# Fitting a nanobody to a phosphotransferase EIIA protein, mutation by mutation

This site asked a binder to cover greasy side chains on helices and loops while accommodating the hydroxyls, charges and backbone groups among them. Burying nonpolar surface usually pays, but burying a polar group without a partner has a cost. The target was the phosphoenolpyruvate-dependent sugar phosphotransferase system EIIA 2 protein from Selenomonas, possibly just one domain of it, and the binder was a nanobody. Every structure and binding effect described here was predicted by computation, not measured.

Target sequence: MFHENQIVFLEDSFSSKNEVIHHLTHRENSAVRDADQYERDVLEREASFATYTIDGVAMPHAKSEGVSTPFVAFARLKTPVRWGTEEGEDARMVFLIGVPKVGSTADNNLHLKILAALSKKLIHDEFRAQLSTANSTKDIYALLQEIEGAF

Starting nanobody: QVQLVESGGGLVQAGDSLTLSCAASGRTESILLTGWFRQHPGKEREFVASIISSGDRTYYADSVKGRFTISRDDVKNMVYLQMNSLKPEDTAVYYCAASQIVMLTPDEEAYDYWGQGTQVTVSS

The predicted pose of the binder on its target:
């Protein structure tokens, strides 16, 4: 679910959350078979209700036919981007989540299980600080592995 | 385990106010999001309002924005729905729901725990 090559530190200034979503959905990712479709589905979900969560964290996500296997990507932005509808709702850490559309399996709620597992860790100030101050993608990957063990 | 119990429903006149309460018990530290939903006769359940446990972040359905206010009392483990300027269209069974997701969402599938509901009837 988590892969080190899906962890990135982005130095660029983005003008909108849609630019961040475009960038992340089009990074090389073996779990994504149709990046354009996946991007459309994430943007549609984001437009329905902004995925800003807590203290600079956003969780853009979708169930998509463009996704072949479940994944979580992580990006840390040098420059925060407005993600919520209220002042101060800027994201610096972005969890991009993708799951396949499945017809009739228990996996139909997998995106909710991923969101809940992330939420359980993200409510802790120490965990967010570790993500914010980590100096390598390997260190981020190790922190995210703690979440995967909860599945 | 978390248990949710709603109270405060009843029969009121259009234009009146009413406060619903949701008492949470059990492992309440696992609750990160609390919401209110309602079900009109013969209709599917619909979202009303939600609040995140860690702050003042709230979200309201358009049909109730400006009239309803959701709030919390952390000491009592209570969530309230203050309903002002009630209309006959607000007549429904109101459900309290709770979630382990720290993201405001109107999606009822995101809520793990549900109360049994309290009836609100608004006569014209």

Numbering runs sequentially along each chain, without an antibody scheme. Each trial was built on and compared with the best design so far, called the reference.

## Trial 1: S54L

S54L in CDR2 was predicted to leave the stability of the complex about unchanged, and was not kept. Serine had only grazed target Ile54, whereas leucine rested against target Ile54 and Ile123. The added nonpolar contact brought no evident benefit.

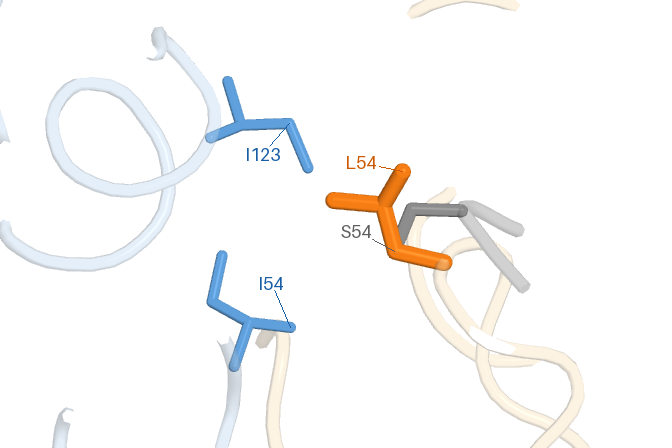
S54L beside target Ile54 and Ile123, with the old side chain gray, the new one orange and target residues blue. Only one of the repeated predictions is pictured each time, with dashes for its possible hydrogen bonds; the discussion ignores those that don't recur across predictions.

## Trial 2: V102H

V102H in CDR3 was predicted to stabilize the complex and entered the reference. Histidine preserved valine's contacts with target Ile54 and Ile123 and its backbone hydrogen bond to target Ser119. It also hydrogen-bonded to target Thr53 through both backbone and side chain, while binder Met103 lost contact with that threonine. Supplying polar partners without giving up its own packing probably explained the gain.

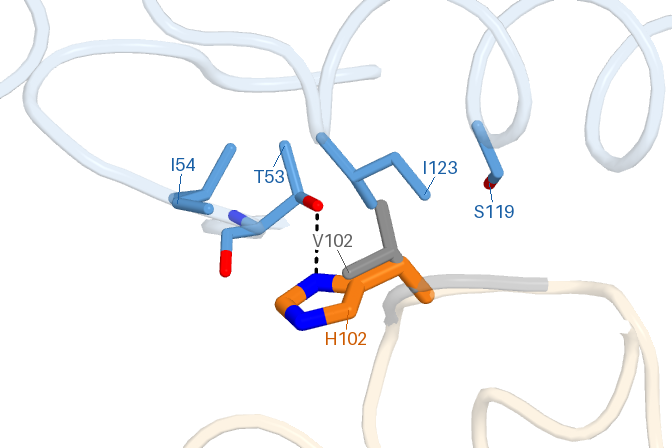
V102H among target Thr53, Ile54, Ser119 and Ile123.

## Trial 3: R57F/Y59N

The CDR2 pair R57F/Y59N was predicted to destabilize the complex and was dropped. Phenylalanine lay against target Tyr52 and Glu89, but lacked arginine's salt bridge to Glu89 and hydrogen bond to the target Thr53 backbone. Asparagine, like tyrosine, met target Phe49. Binder Phe47 replaced binder Leu104 against that ring, and binder Met103 reached target Leu115. The lost polar bonds were a plausible cause, though neither mutation was tested alone.

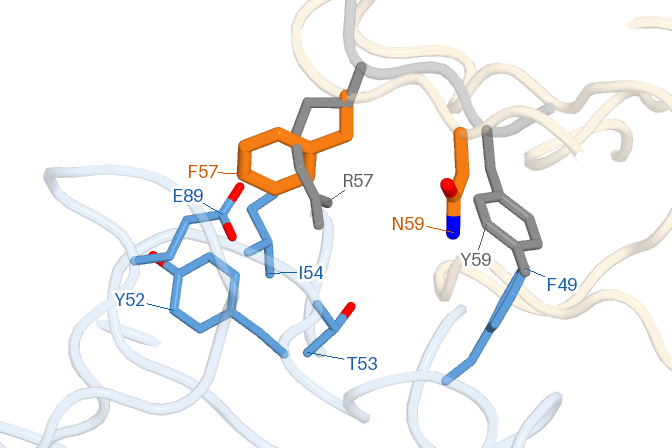
R57F/Y59N with target Phe49, Tyr52, Thr53 and Glu89.

## Trial 4: M103F

A large destabilization was predicted for M103F in CDR3, so methionine stayed. It had nestled against target Thr51, Met59 and His61. Phenylalanine kept the latter two and exchanged Thr51 for target Thr53 and Leu115. Contact remained ample, so perhaps the rigid ring fitted poorly where a flexible chain had sat.

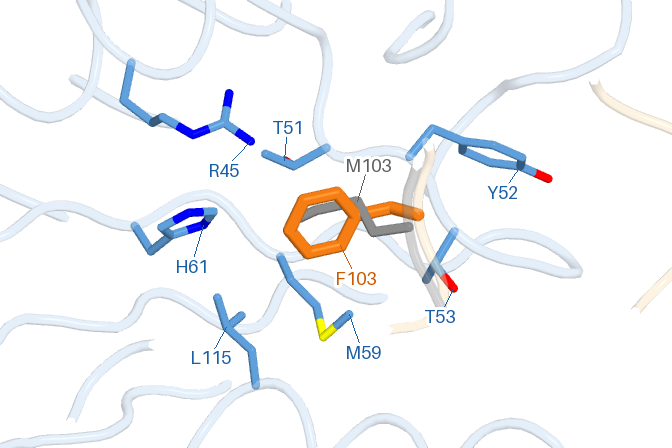
M103F amid target Thr51, Thr53, Met59, His61 and Leu115.

## Trial 5: P106W

P106W, further along CDR3, was predicted to destabilize the complex greatly and was discarded. Proline had leaned on target Phe49, but tryptophan merely skimmed target Ser48. Binder His102 also lost hydrogen bonds to target Thr53, although binder Gln100 gained one to target Lys120. These more distant changes suggested that replacing the compact, constrained proline had shifted the loop.

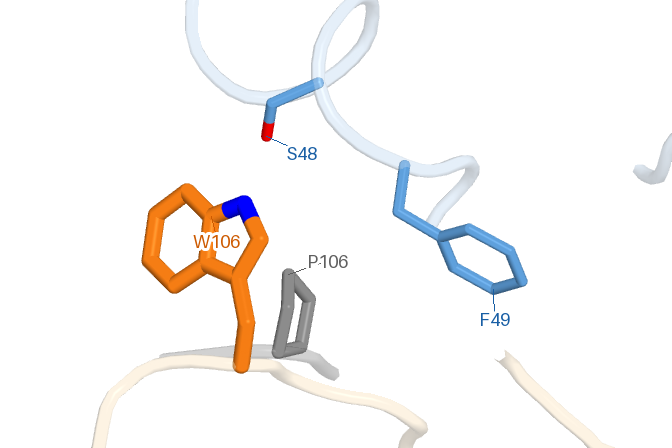
P106W near target Ser48 and Phe49.

## Trial 6: L32H

With L32H in CDR1, the complex was predicted to be less stable, and the reference stood. Leucine had touched both Ser119 and Ile123 on a target helix, while histidine retained only Ile123. A flat, polar ring apparently suited this surface less well than a branched hydrocarbon.

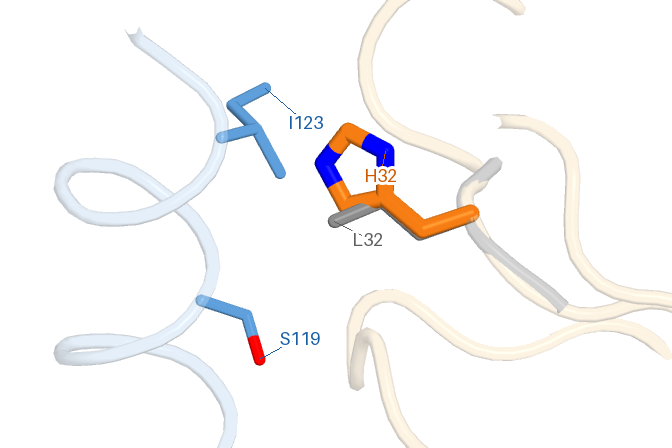
L32H alongside target Ser119 and Ile123.

## Trial 7: T105S

The CDR3 mutation T105S made no appreciable difference to predicted stability and was not adopted. Threonine had brushed target Arg45 and Phe49, and serine brushed only Phe49. The deleted methyl group seemed to contribute little at this edge of the interface.

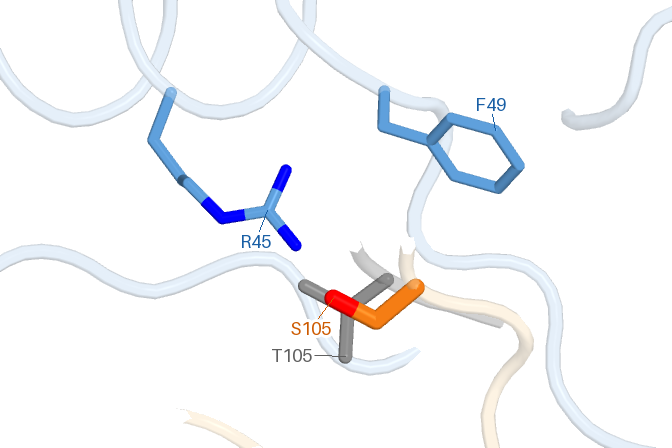
T105S near target Arg45 and Phe49.

## Trial 8: L33A/G55D

L33A/G55D, spanning CDR1 and CDR2, was predicted to stabilize the complex, and both mutations were carried forward. Neither position contacted the target consistently before or after, and binder Met103 lost its contact with target His61. The contacts did not explain the improvement. An effect on loop shape was possible, but could not be assigned to either mutation.

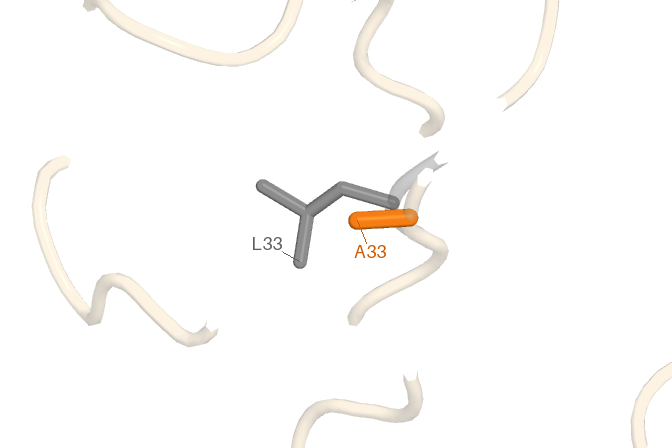
L33A, with no target residue close enough to be drawn.

## Trial 9: H102Y

H102Y in CDR3 was predicted to destabilize the complex, so histidine remained. Tyrosine held on to target Ile54 and Ile123 and the backbone hydrogen bond to target Ser119. It also touched target Thr53, but without histidine's hydrogen bonds. This supported the idea that polar pairing mattered more here than simply having an aromatic ring.

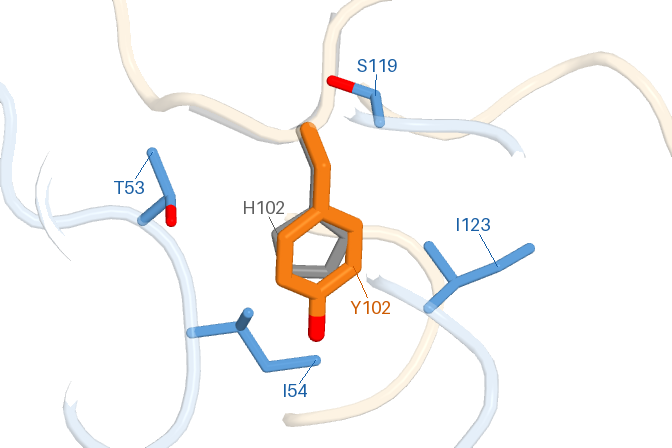
H102Y among target Thr53, Ile54, Ser119 and Ile123.

## Trial 10: L32D/E109Y

For L32D/E109Y, in CDR1 and CDR3, the prediction was a much less stable complex, and the pair was rejected. In the reference, leucine had covered target Ser119 and Ile123, and glutamate had just reached target Leu112. The variant could not be placed reliably, leaving its contacts unknown. A carboxylate beside target Ile123 could have been costly, but the tyrosine may also have contributed.

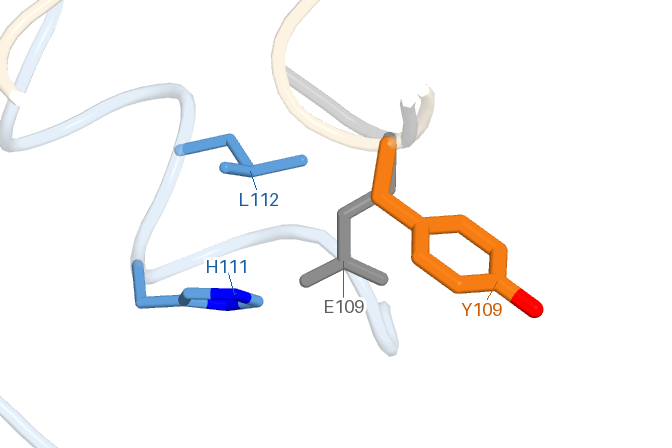
E109Y near target His111 and Leu112, with the variant laid onto the earlier design's pose.

## Trial 11: I52T

I52T in CDR2 was predicted to stabilize the complex and joined the reference. Neither isoleucine nor threonine made lasting contact with the target, but nearby binder Ser54 now settled against target Ile123. The smaller, more polar residue may have acted indirectly by letting the loop sit differently.

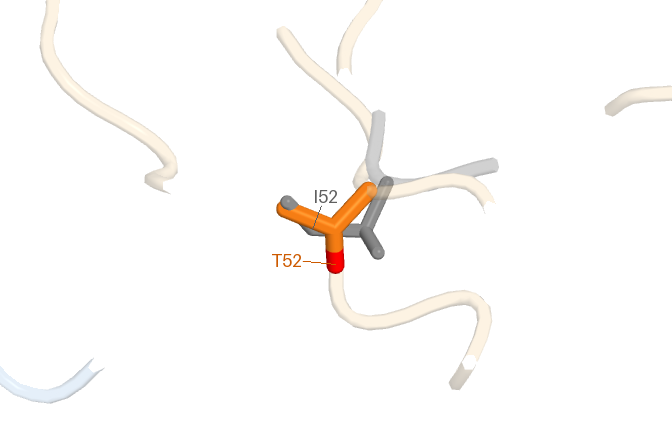
I52T, with no target residue near enough to show.

## Trial 12: M103V/E109I

Together, the CDR3 mutations M103V/E109I were predicted to destabilize the complex, and neither was retained. Valine gave up methionine's contacts with target Thr51 and Met59 and met target Phe49 instead. Isoleucine lay against target Leu112, as glutamate by then did. Valine's shorter reach looked the likelier cause, although the two effects were not separated.

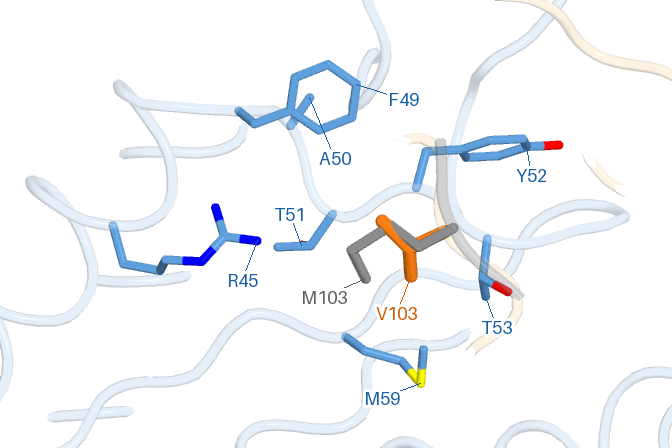
M103V with target residues including Phe49, Thr51 and Met59.

## Trial 13: L32T/H102Y

L32T/H102Y, in CDR1 and CDR3, was predicted to destabilize the complex severely and was set aside. Threonine kept leucine's contact with target Ile123 but not Ser119. Tyrosine again lacked the hydrogen bonds to target Thr53, and binder Ser54 came away from target Ile123. The penalty exceeded that of H102Y alone, suggesting an added cost from L32T, though the reference had since acquired I52T.

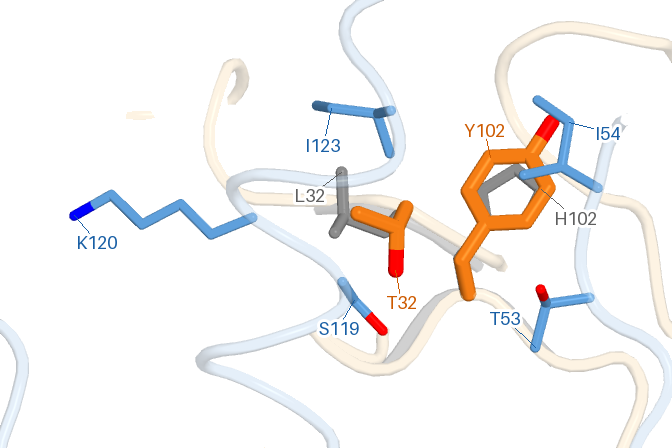
L32T/H102Y with target Thr53, Ile54, Ser119 and Ile123.

## Trial 14: Q100T

Predicted stability held roughly level with Q100T in CDR3, which was not taken forward. Glutamine and threonine both made only glancing contact with target Ala116 and Ser119, so there was probably little to lose by shortening this side chain.

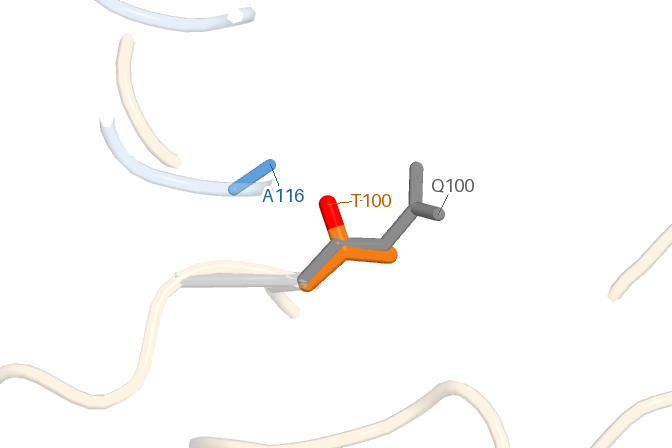
Q100T beside target Ala116.

## Trial 15: L104D

L104D in CDR3 was predicted to be about neutral for the complex, and leucine stayed. Aspartate still lay against target Phe49. Elsewhere, binder Arg57 gained a hydrogen bond to the target Tyr52 backbone, while binder Glu109 lost contact with target Leu112. These changes may have offset each other, or the position may have been exposed enough to keep a charge hydrated.

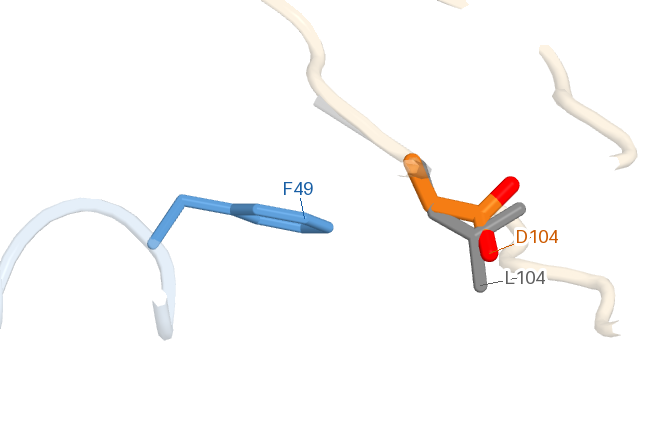
L104D next to target Phe49.

## Trial 16: Y59W

Y59W in CDR2 was predicted neither to stabilize nor to destabilize the complex appreciably, leaving the reference intact. Tryptophan kept tyrosine's contact with target Phe49 and extended to target Thr85. Binder Met103 regained target His61, but binder Leu104 lost Phe49. The larger ring seemed to redistribute packing without improving it.

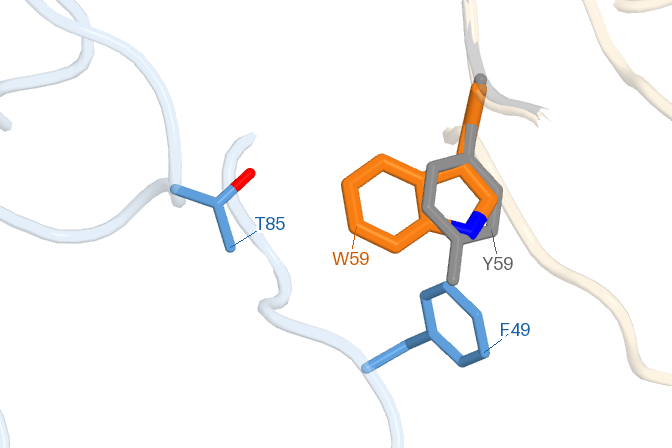
Y59W with target Phe49 and Thr85.

## Trial 17: I101E

The CDR3 mutation I101E was predicted to destabilize the complex strongly and was rejected. Isoleucine had covered a helical patch formed by target Leu112, Leu115 and Ala116, of which glutamate kept only Leu115. The likely costs were lost packing and the removal of water from a charge beside nonpolar surface.

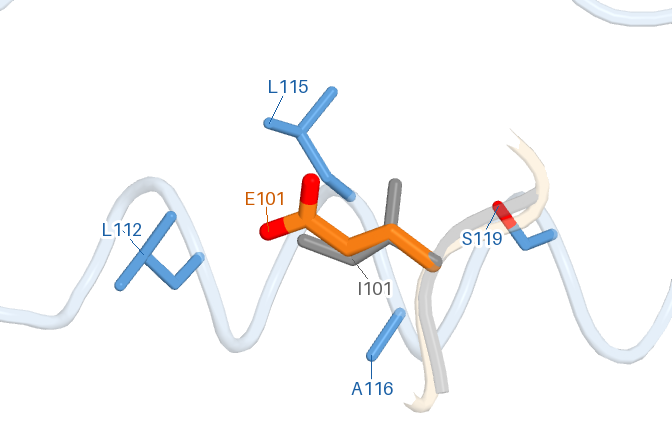
I101E facing target Leu112, Leu115, Ala116 and Ser119.

## Trial 18: I101M/P106V

I101M/P106V, both in CDR3, brought a large predicted destabilization and was not kept. Methionine preserved isoleucine's contacts with target Leu112, Leu115 and Ala116, whereas valine lost proline's hold on target Phe49 and found no consistent partner. That pointed toward the loss of proline, as with P106W, but a cost from the more flexible methionine could not be excluded.

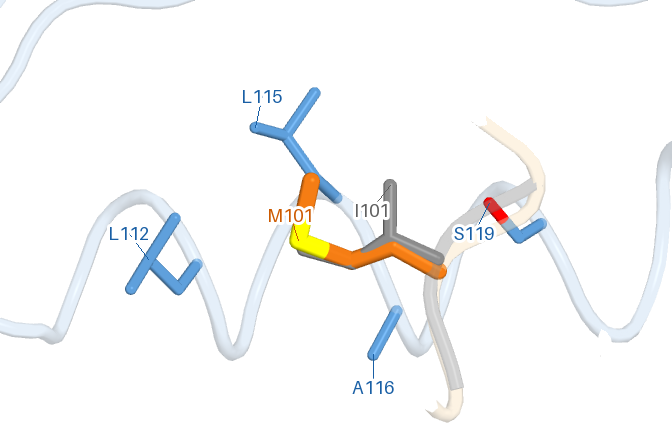
I101M facing target Leu112, Leu115, Ala116 and Ser119.

## The final design: L33A/I52T/G55D/V102H

The best design was the reference established in trial 11. It was predicted to form a far more stable complex than the starting nanobody, and its interface was modelled with confidence.

Final nanobody: QVQLVESGGGLVQAGDSLTLSCAASGRTESILATGWFRQHPGKEREFVASITSSDDRTYYADSVKGRFTISRDDVKNMVYLQMNSLKPEDTAVYYCAASQIHMLTPDEEAYDYWGQGTQVTVSS

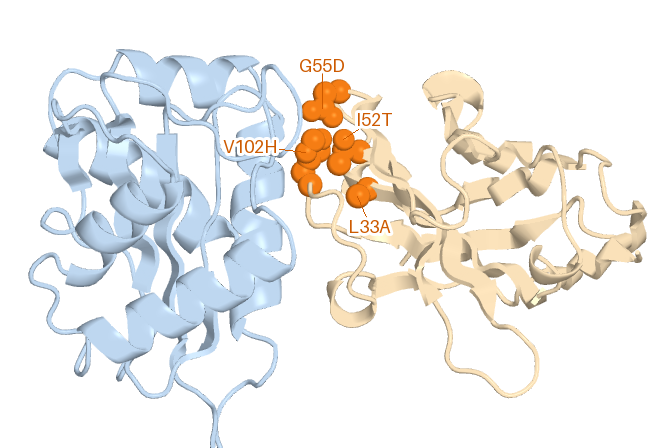
The whole final complex, with the target pale blue, the binder pale orange and side chains that differ from the start as orange spheres.

## What this target wanted from a binder

The predictions favored a closely fitted CDR3. Binder position 101 called for a nonpolar side chain such as isoleucine against target Leu112, Leu115 and Ala116. At binder position 102, histidine did better than valine or tyrosine, apparently because it hydrogen-bonded to target Thr53 while covering target Ile54 and Ile123. Slender, flexible methionine was preferred at binder position 103, against target Thr51 and Met59, and proline at 106, against target Phe49.

Around that core, the favored designs kept binder Leu32 on target Ser119 and Ile123, and binder Arg57 paired with target Glu89, although the arginine was never changed alone. Binder positions 54, 59, 100, 104 and 105 each tolerated a substitution without gain. I52T and the pair L33A/G55D improved predicted stability without steady target contact, so loop positions behind the interface also deserved attention.

The predictions argued against a negative charge at binder position 101, a bulky ring at 103 or 106, histidine at 32, and giving up the hydrogen bonds to target Thr53. They favored matching shape and polar partners over simply adding larger hydrophobic side chains.